Biochemist: The target is acylphosphatase from Methanomicrobiales: MERITAIARGRVQGVGYRHFVETCARATGVHGYVKNLPDGSVEMVAESSPASLSDFIRYAHARDNPGIHVEQIDVSPGPATGEYRGFRVEW

The starting antibody Fv, numbered sequentially along each chain, is: VH: EVQLVESGGGLVQPGGSLRLSCAASGFTLSSRFIHWVRQAPGKGLEWVARIIPASGNTRYADSVKGRFTISADTSKNTAYLQMNSLRAEDTAVYYCAKRADVDFNPSLGVWGQGTLVTVSS VL: DIQMTQSPSSLSASVGDRVTITCRASQDLRLLDFIFLAWYQQKPGKAPKLLIYWADKLQSGVPSRFSGSGSGTDFTLTISSLQPEDFATYYCQQQVRQPYTFGQGTKVEIK

Modelled complex:
């Protein structure tokens, strides 16, 4: 089990991105959260197997969603804590 | 031009405290991840801490956890390393570094010149 | 913690030589379809400089005589034709799991 902390930048707030990320998390079985940040970016924390994390991050680019434009995702890998029981959208 | 400039190093007694600053220019601090890396005289590099200034998310090496605090003041475009309960083994040049701008690349692309901390008993 | 072991600890070489430095990780460094292994160059009294990321990708502005290779746990930095400005200490670093550990360093000296 691995964990990533990721920051998505671009046209990612006010465009349905957090709910899209939640859908990606449910489809890949990833636990954690997604949250808007004051600077206009979006923070994601995800815990799962390495394979599920790779799928989750690939989908989180939202390439088929014309209202969302992810310019960059910065990642900080780290050990999983097991603290998450699901995936939450935080407000 | 993207730059990081460390300051605040000096001589301090064991058990003392020191605050290092990392002033960023040419980019907005909140848009990037900032690390501290240290190097004892004649030794290799040791990762110390990382902050995500946008969220305040922090991580520390075990050797400094509980004694050091990394922080950021985005209004001053500056990151900090508060070092408490200093020990002789904390003697090092302290670098701040910014991750590279390429997507999915956590490598340290921009480094400051370093500031020397000497903990002398 | 992931331990990073470099070899050799030092070497002597002449300008024009092919130089090979190895780095071994105690765990696989693959995550998110990338290998989180970087190489840095450091000259005396200076900050480190990023050379290679993702094990084999050249950082912008780094001469093409530098190359990286490897997978899993075993990695190599190669300098195909050593230049006078390449005499330095080289460090590998993993960034797949905190703490983001460095190798001990390899000092490349003039023969």
């Amino acid at each position: 089990m691995e964990r990533i902390t990721a920051i998505a930048r671009g046209r990612v707030q006010g465009v349905g991105y957090r709910h899209f990320v939640e859908t990606c998390a449910r489809a890949t079985g990833v636990h954690g959260y997604v949250k808007n940040l004051p600077d206009g970016s979006v923070e994601m924390v995800a815990e799962s197997s390495p394979a599920s994390l790779s799928d989750f991050i690939r989908y989180a680019h939202a390439r088929d969603n014309p209202g969302i434009h992810v310019e960059q995702i910065d990642v900080s890998p780290g050990p999983a804590t097991g603290e998450y029981r699901g995936f939450r959208v935080e407000w | 031009e993207v730059q990081l400039v460390e300051s605040g190093g000096g001589l301090v007694q064991p058990g003392g405290s020191l605050r290092l600053s990392c002033a960023a220019s040419g980019f907005t601090l909140s848009s990037r991840f900032i690390h501290w890396v240290r190097q004892a005289p004649g030794k290799g590099l040791e990762w110390v801490a990382r902050i995500i200034p946008a969220s305040g998310n922090t991580r520390y090496a075990d050797s400094v956890k509980g004694r050091f605090t990394i922080s950021a003041d985005t209004s001053k475009n500056t990151a900090y390393l508060q070092m408490n309960s200093l020990r002789a083994e904390d003697t090092a040049v302290y670098y701040c570094a910014k991750r590279a701008d390429v997507d999915f690349n956590p490598s340290l692309g921009v480094w400051g010149q370093g500031t020397l901390v000497t903990v002398s008993s | 913690d992931i331990q990073m072991t470099q070899s050799p600890s030092s070497l002597s070489a002449s300008v024009g030589d092919r130089v090979t430095i190895t780095c071994r990780a105690s765990q696989d460094l693959r995550l998110l379809d990338f290998i989180f292994l970087a190489w840095y160059q450091q000259k005396p009294g200076k900050a480190p400089k990023l050379l290679i990321y993702w094990a084999d990708k050249l950082q912008s502005g780094v001469p093409s005589r530098f190359s990286g290779s490897g997978s899993g746990t075993d990695f190599t930095l190669t300098i195909s034709s050593l230049q006078p400005e390449d005499f330095a200490t080289y460090y590998c670093q993993q960034q797949v799991r905190q703490p983001y550990t460095f190798g001990q360093g390899t000092k490349v000296e003039i023969k």

Structural biologist: Every structure and binding effect here is computed, not measured.

Biochemist: With H: and L: marking the antibody's heavy and light chains, and target residues unprefixed, is binding better or worse with D to A at position H:103 plus L to D at position L:32?

Structural biologist: Far worse, by prediction. H:D103 in CDR-H3 hydrogen-bonds to the I73 backbone, and L:L32 in CDR-L1 rests against I4, L53, I57 and V75. The mutant cannot be placed reliably on the target. Burying a charge in that hydrophobic patch is probably costly, but the swaps aren't separated.

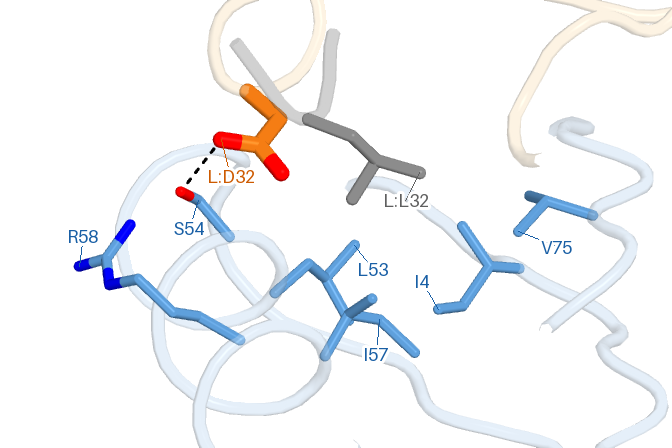
L to D at position L:32 near I4, L53, I57 and V75, with the old side chain gray, the new orange and the target blue. Here and below, any dashes link polar atoms that lie close in one sampled model; only those that persist from model to model count as bonds in the text.

Biochemist: How would F to L at position H:104 change engagement?

Structural biologist: Predicted engagement strengthens greatly. Leucine keeps the ring's contacts with I57, H61, I73 and V75 and adds a backbone-to-backbone hydrogen bond with I73, while L:D33 gains a bond to S54. The smaller side chain may let CDR-H3 settle closer. This becomes the template, our best design so far.

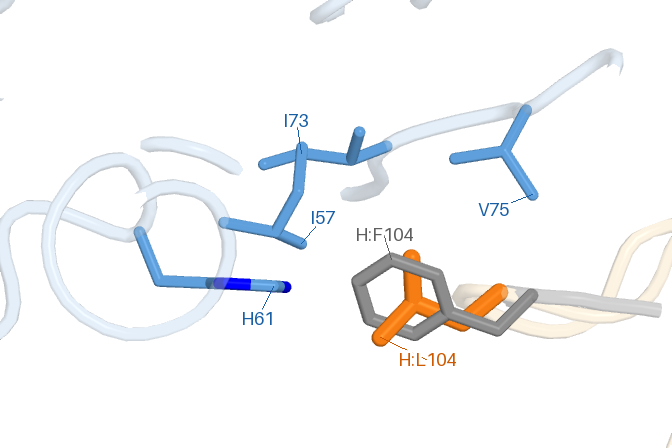
F to L at position H:104, with I57, H61, I73 and V75.

Biochemist: What happens to affinity with S to V at position H:55 and V to S at position H:102?

Structural biologist: Predicted affinity falls. H:V55 in CDR-H2 still touches L37 but cannot make serine's hydrogen bond to E43. Either residue at H:102 only grazes the target, and H:R99 loses its salt bridge with D74. Both lost bonds could matter.

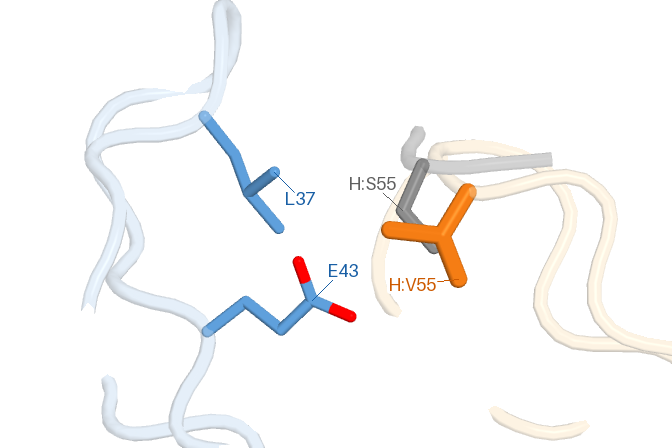
S to V at position H:55, with L37 and E43.

Biochemist: How does R to W at position H:32 alter recognition?

Structural biologist: Modelled recognition is essentially unchanged. The swap removes a CDR-H1 positive charge near R9, but tryptophan hardly reaches that residue. The repulsion apparently costs little. We keep the template.

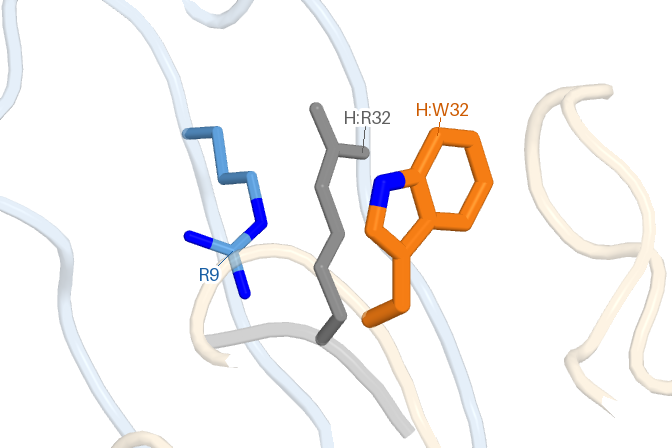
R to W at position H:32, with R9.

Biochemist: Is binding better or worse with D to N at position H:103 and L to F at position H:104?

Structural biologist: Far worse, as computed. Asparagine keeps the bond to the I73 backbone but loses aspartate's bond to H61. Phenylalanine gives up the neighbouring backbone bond to I73. Undoing the leucine could explain the drop, so asparagine's share is unclear.

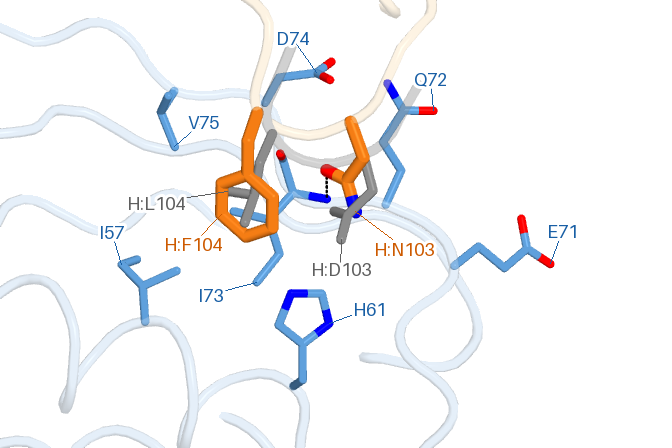
D to N at position H:103 and L to F at position H:104, with I57, H61, I73 and V75.

Biochemist: How would S to T at position H:55 affect engagement?

Structural biologist: It weakens in the model. Threonine retains the L37 contact and has a hydroxyl, yet the E43 hydrogen bond disappears. Its extra methyl may prevent the orientation that serine adopts.

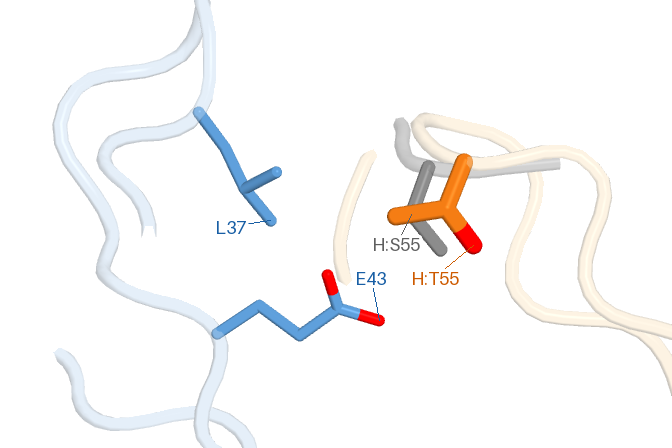
S to T at position H:55, with L37 and E43.

Biochemist: Describe affinity after S to G at position H:55 and D to G at position H:103.

Structural biologist: Predicted affinity falls sharply. H:G55 loses the E43 bond and only brushes L37, while H:G103 loses the bonds to H61 and I73. Two polar anchors vanish together, and glycine may also loosen both loops.

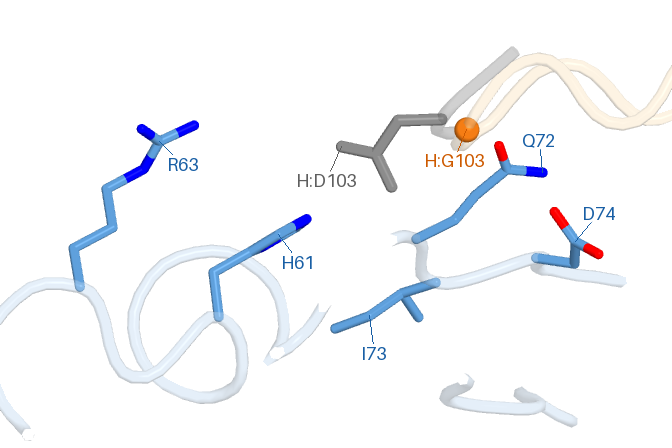
D to G at position H:103, with H61, R63, Q72, I73 and D74.

Biochemist: What do S to Y at position H:31 and Q to M at position L:98 do to recognition?

Structural biologist: Predicted recognition stays about the same. Tyrosine keeps serine's backbone bond to R9 and also leans against that residue. Methionine in CDR-L3 touches G78 as well as glutamine's partner, P79. The extra contact brings no net benefit.

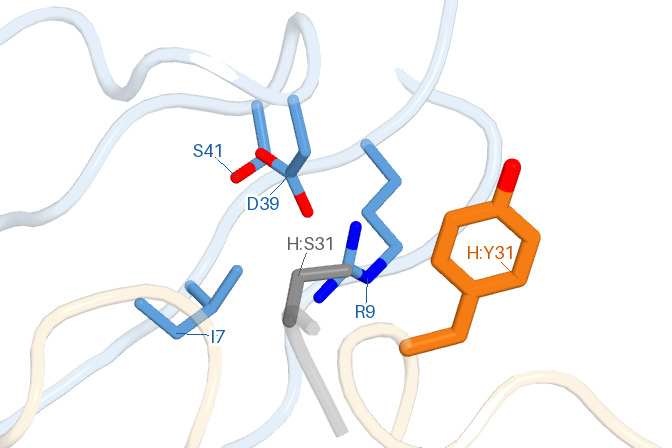
S to Y at position H:31, with I7, R9, D39 and S41.

Biochemist: Does L to V at position L:32 leave binding better or worse?

Structural biologist: Worse, the prediction says. Valine keeps I57 and gains a backbone bond to S54, but loses I4, L53 and V75. Being hydrophobic seems insufficient here: the side chain also needs leucine's reach.

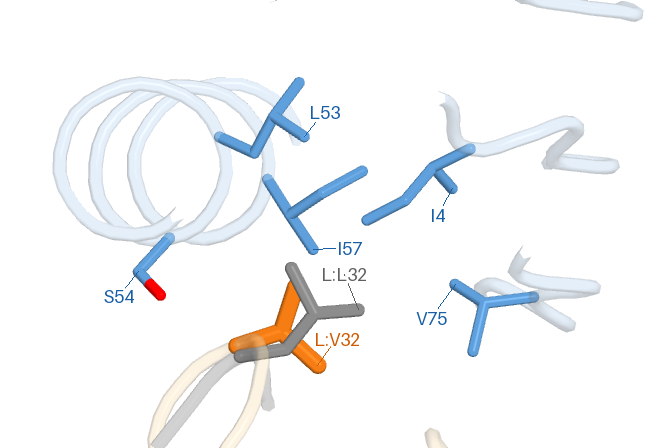
L to V at position L:32, with I4, L53, S54, I57 and V75.

Biochemist: How would A to V at position H:54 with F to P at position L:36 change engagement?

Structural biologist: Computed engagement weakens. H:V54 extends alanine's L37 contact to P38 and D39. However, L:F36 lies against V75 and P77, and proline makes no consistent contact. L:L32 also loses I4. Proline may disturb CDR-L1, though neither swap appears alone.

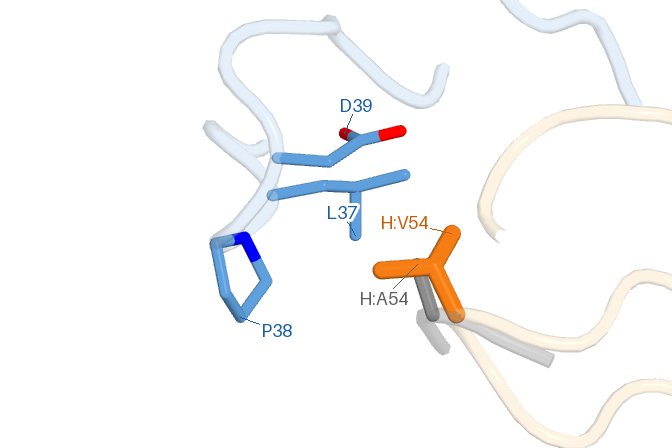
A to V at position H:54, with L37, P38 and D39.

Biochemist: Where does affinity go with N to R at position H:57 and D to Y at position H:101?

Structural biologist: Predicted affinity drops steeply. Both original residues only skim the target. H:R57 gains a hydrogen bond to Y33 but brings its positive charge near R3. H:Y101 gains a backbone bond to Q72, while H:D103 loses packing against H61. Repulsion may contribute, but these contacts don't fully explain so large a loss.

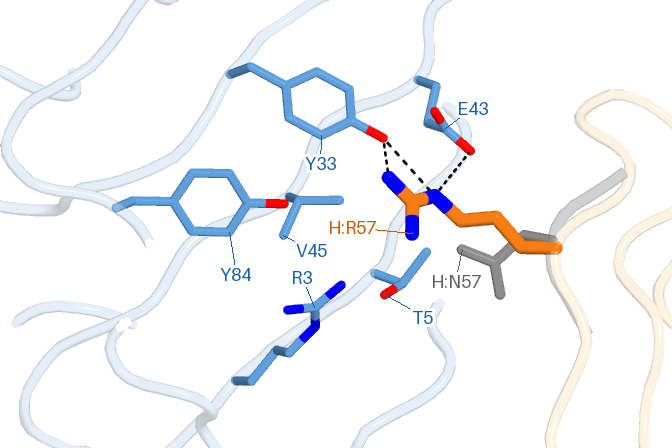
N to R at position H:57, with R3, T5, Y33 and E43.

Biochemist: How does Q to E at position L:98 alter recognition?

Structural biologist: Recognition is predicted to improve. Glutamine simply rests on P79, whereas the similarly sized glutamate forms a salt bridge with R3. Neighbouring L:R97 also gains contact with G78 and P79. The negative charge probably helps because H:R50 and H:R59 also crowd R3. This mutant becomes the template.

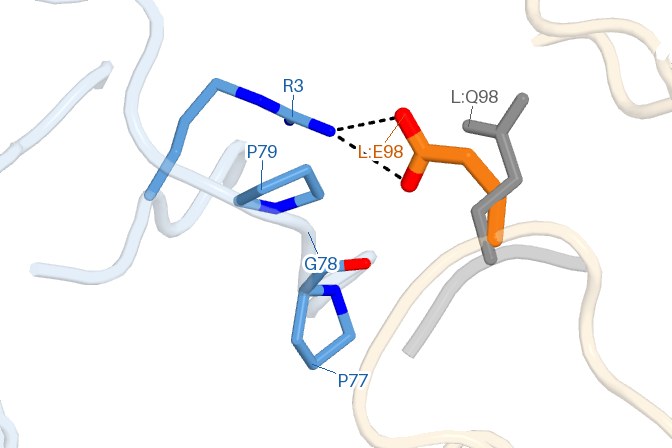
Q to E at position L:98, with R3, P77, G78 and P79.

Biochemist: Is binding better or worse with R to L at position H:50?

Structural biologist: Neither; predicted binding is about equal. Leucine removes a like charge near R3 but also arginine's hydrogen bond to S76, and the two effects may cancel. Arginine stays.

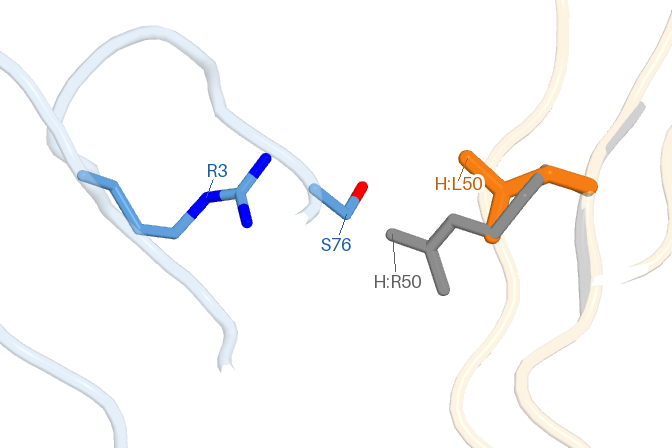
R to L at position H:50, with R3 and S76.

Biochemist: How would S to A at position H:31 and R to H at position H:99 change engagement?

Structural biologist: They strengthen it in the model. The backbone bond from H:31 moves from R9 to D39, H:S30 settles against D39, and H:A54 gains contact with L37. Histidine still touches D74, with a hydrogen bond replacing arginine's salt bridge. The heavy-chain loops may fit better, though neither swap can take sole credit. Both enter the template.

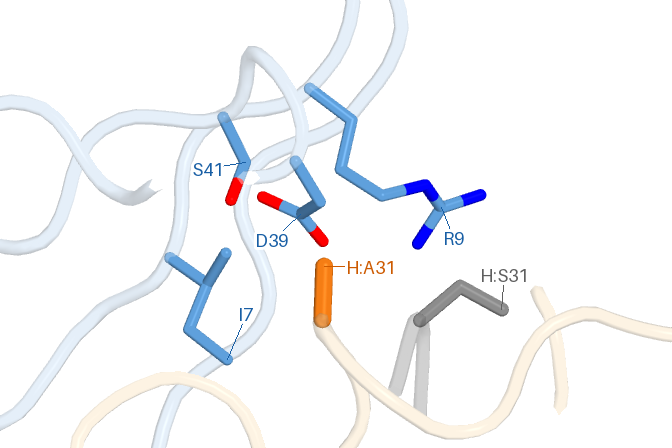
S to A at position H:31, with I7, R9, D39 and S41.

Biochemist: Describe affinity with H to Q at position H:99 and F to L at position L:36.

Structural biologist: Predicted affinity holds steady. Glutamine bonds to the V75 backbone instead of D74, which pairs with H:R32, while CDR-H1 loses its D39 bonds. L:L36 leaves V75 and scarcely touches P77. Gains and losses may balance, and the ring at L:36 appears dispensable in this combination. The template stands.

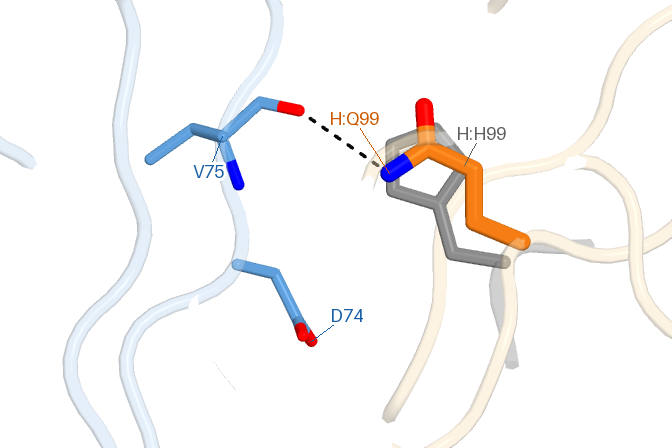
H to Q at position H:99, with D74 and V75.

Biochemist: What does Q to N at position L:95 do to recognition?

Structural biologist: Computed recognition is about the same. Both amides make only glancing contact with P77. CDR-H1 again trades D39 for R9, suggesting those particular bonds aren't decisive. We keep glutamine.

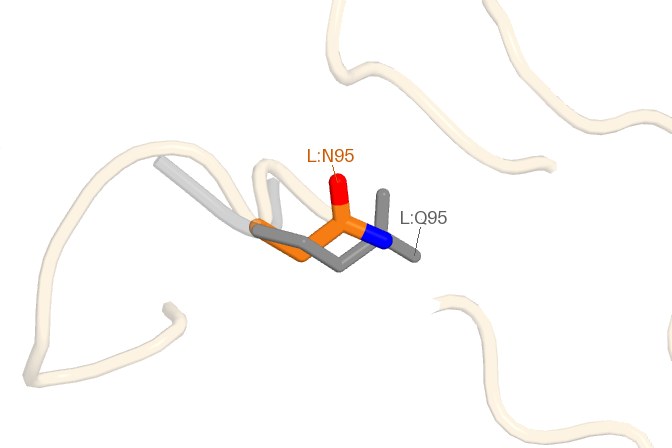
Q to N at position L:95, with no target residue close enough to draw.

Biochemist: Do L to N at position L:32 and Y to D at position L:100 leave binding better or worse?

Structural biologist: Far worse, by prediction. Like valine, asparagine keeps I57 and bonds to S54 through its backbone, but abandons I4, L53 and V75. Aspartate loses tyrosine's hydrogen bonds to S76 and the P77 backbone, with no stable replacement. Both losses plausibly contribute.

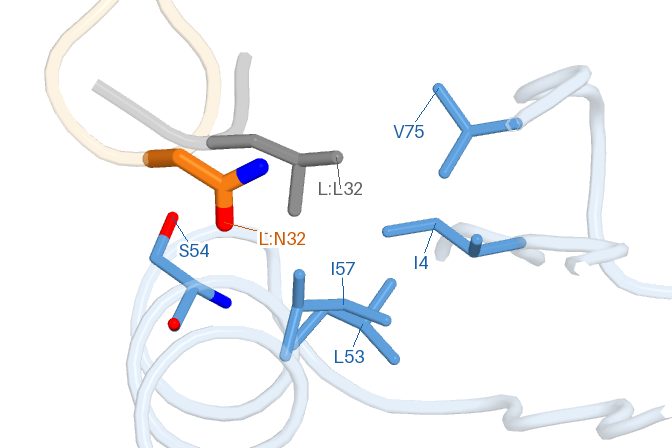
L to N at position L:32, with I4, L53, S54, I57 and V75.

Biochemist: Which design is best overall?

Structural biologist: The current template, with H:A31, H:H99, H:L104 and L:E98. Its interface is confidently modelled, and its predicted binding is far better than the starting design's: VH: EVQLVESGGGLVQPGGSLRLSCAASGFTLSARFIHWVRQAPGKGLEWVARIIPASGNTRYADSVKGRFTISADTSKNTAYLQMNSLRAEDTAVYYCAKHADVDLNPSLGVWGQGTLVTVSS VL: DIQMTQSPSSLSASVGDRVTITCRASQDLRLLDFIFLAWYQQKPGKAPKLLIYWADKLQSGVPSRFSGSGSGTDFTLTISSLQPEDFATYYCQQQVREPYTFGQGTKVEIK

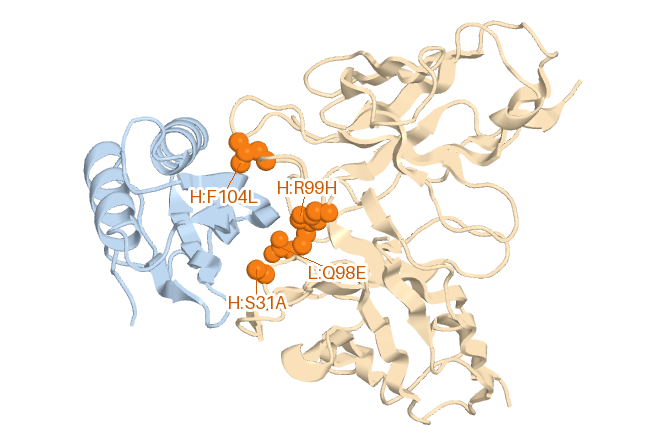
The final complex, with the target pale blue, the binder pale orange and side chains that differ from the start as orange spheres.

Biochemist: What does this target want from a binder?

Structural biologist: The predictions favor well-fitted hydrophobic side chains between its helix and strands: leucine at H:104 against I57, H61 and I73, and leucine at L:32 against I4, L53, I57 and V75. H:F33 covers the strands around I7 and V75, though it is never varied.

Around that core, they favor serine at H:55 for E43 and glutamate at L:98 for R3, with alanine at H:31 and histidine at H:99 supported as a pair. Aspartate at H:103, bonding to H61, R63 and I73, and tyrosine at L:100, bonding to S76 and P77, look worth keeping, although both are only changed alongside other swaps.

They argue against an aromatic ring at H:104, shorter or polar residues at L:32, and branching at H:55. On weaker evidence from paired swaps, avoid glycine at the polar anchors, proline at L:36 and more positive charge near R3.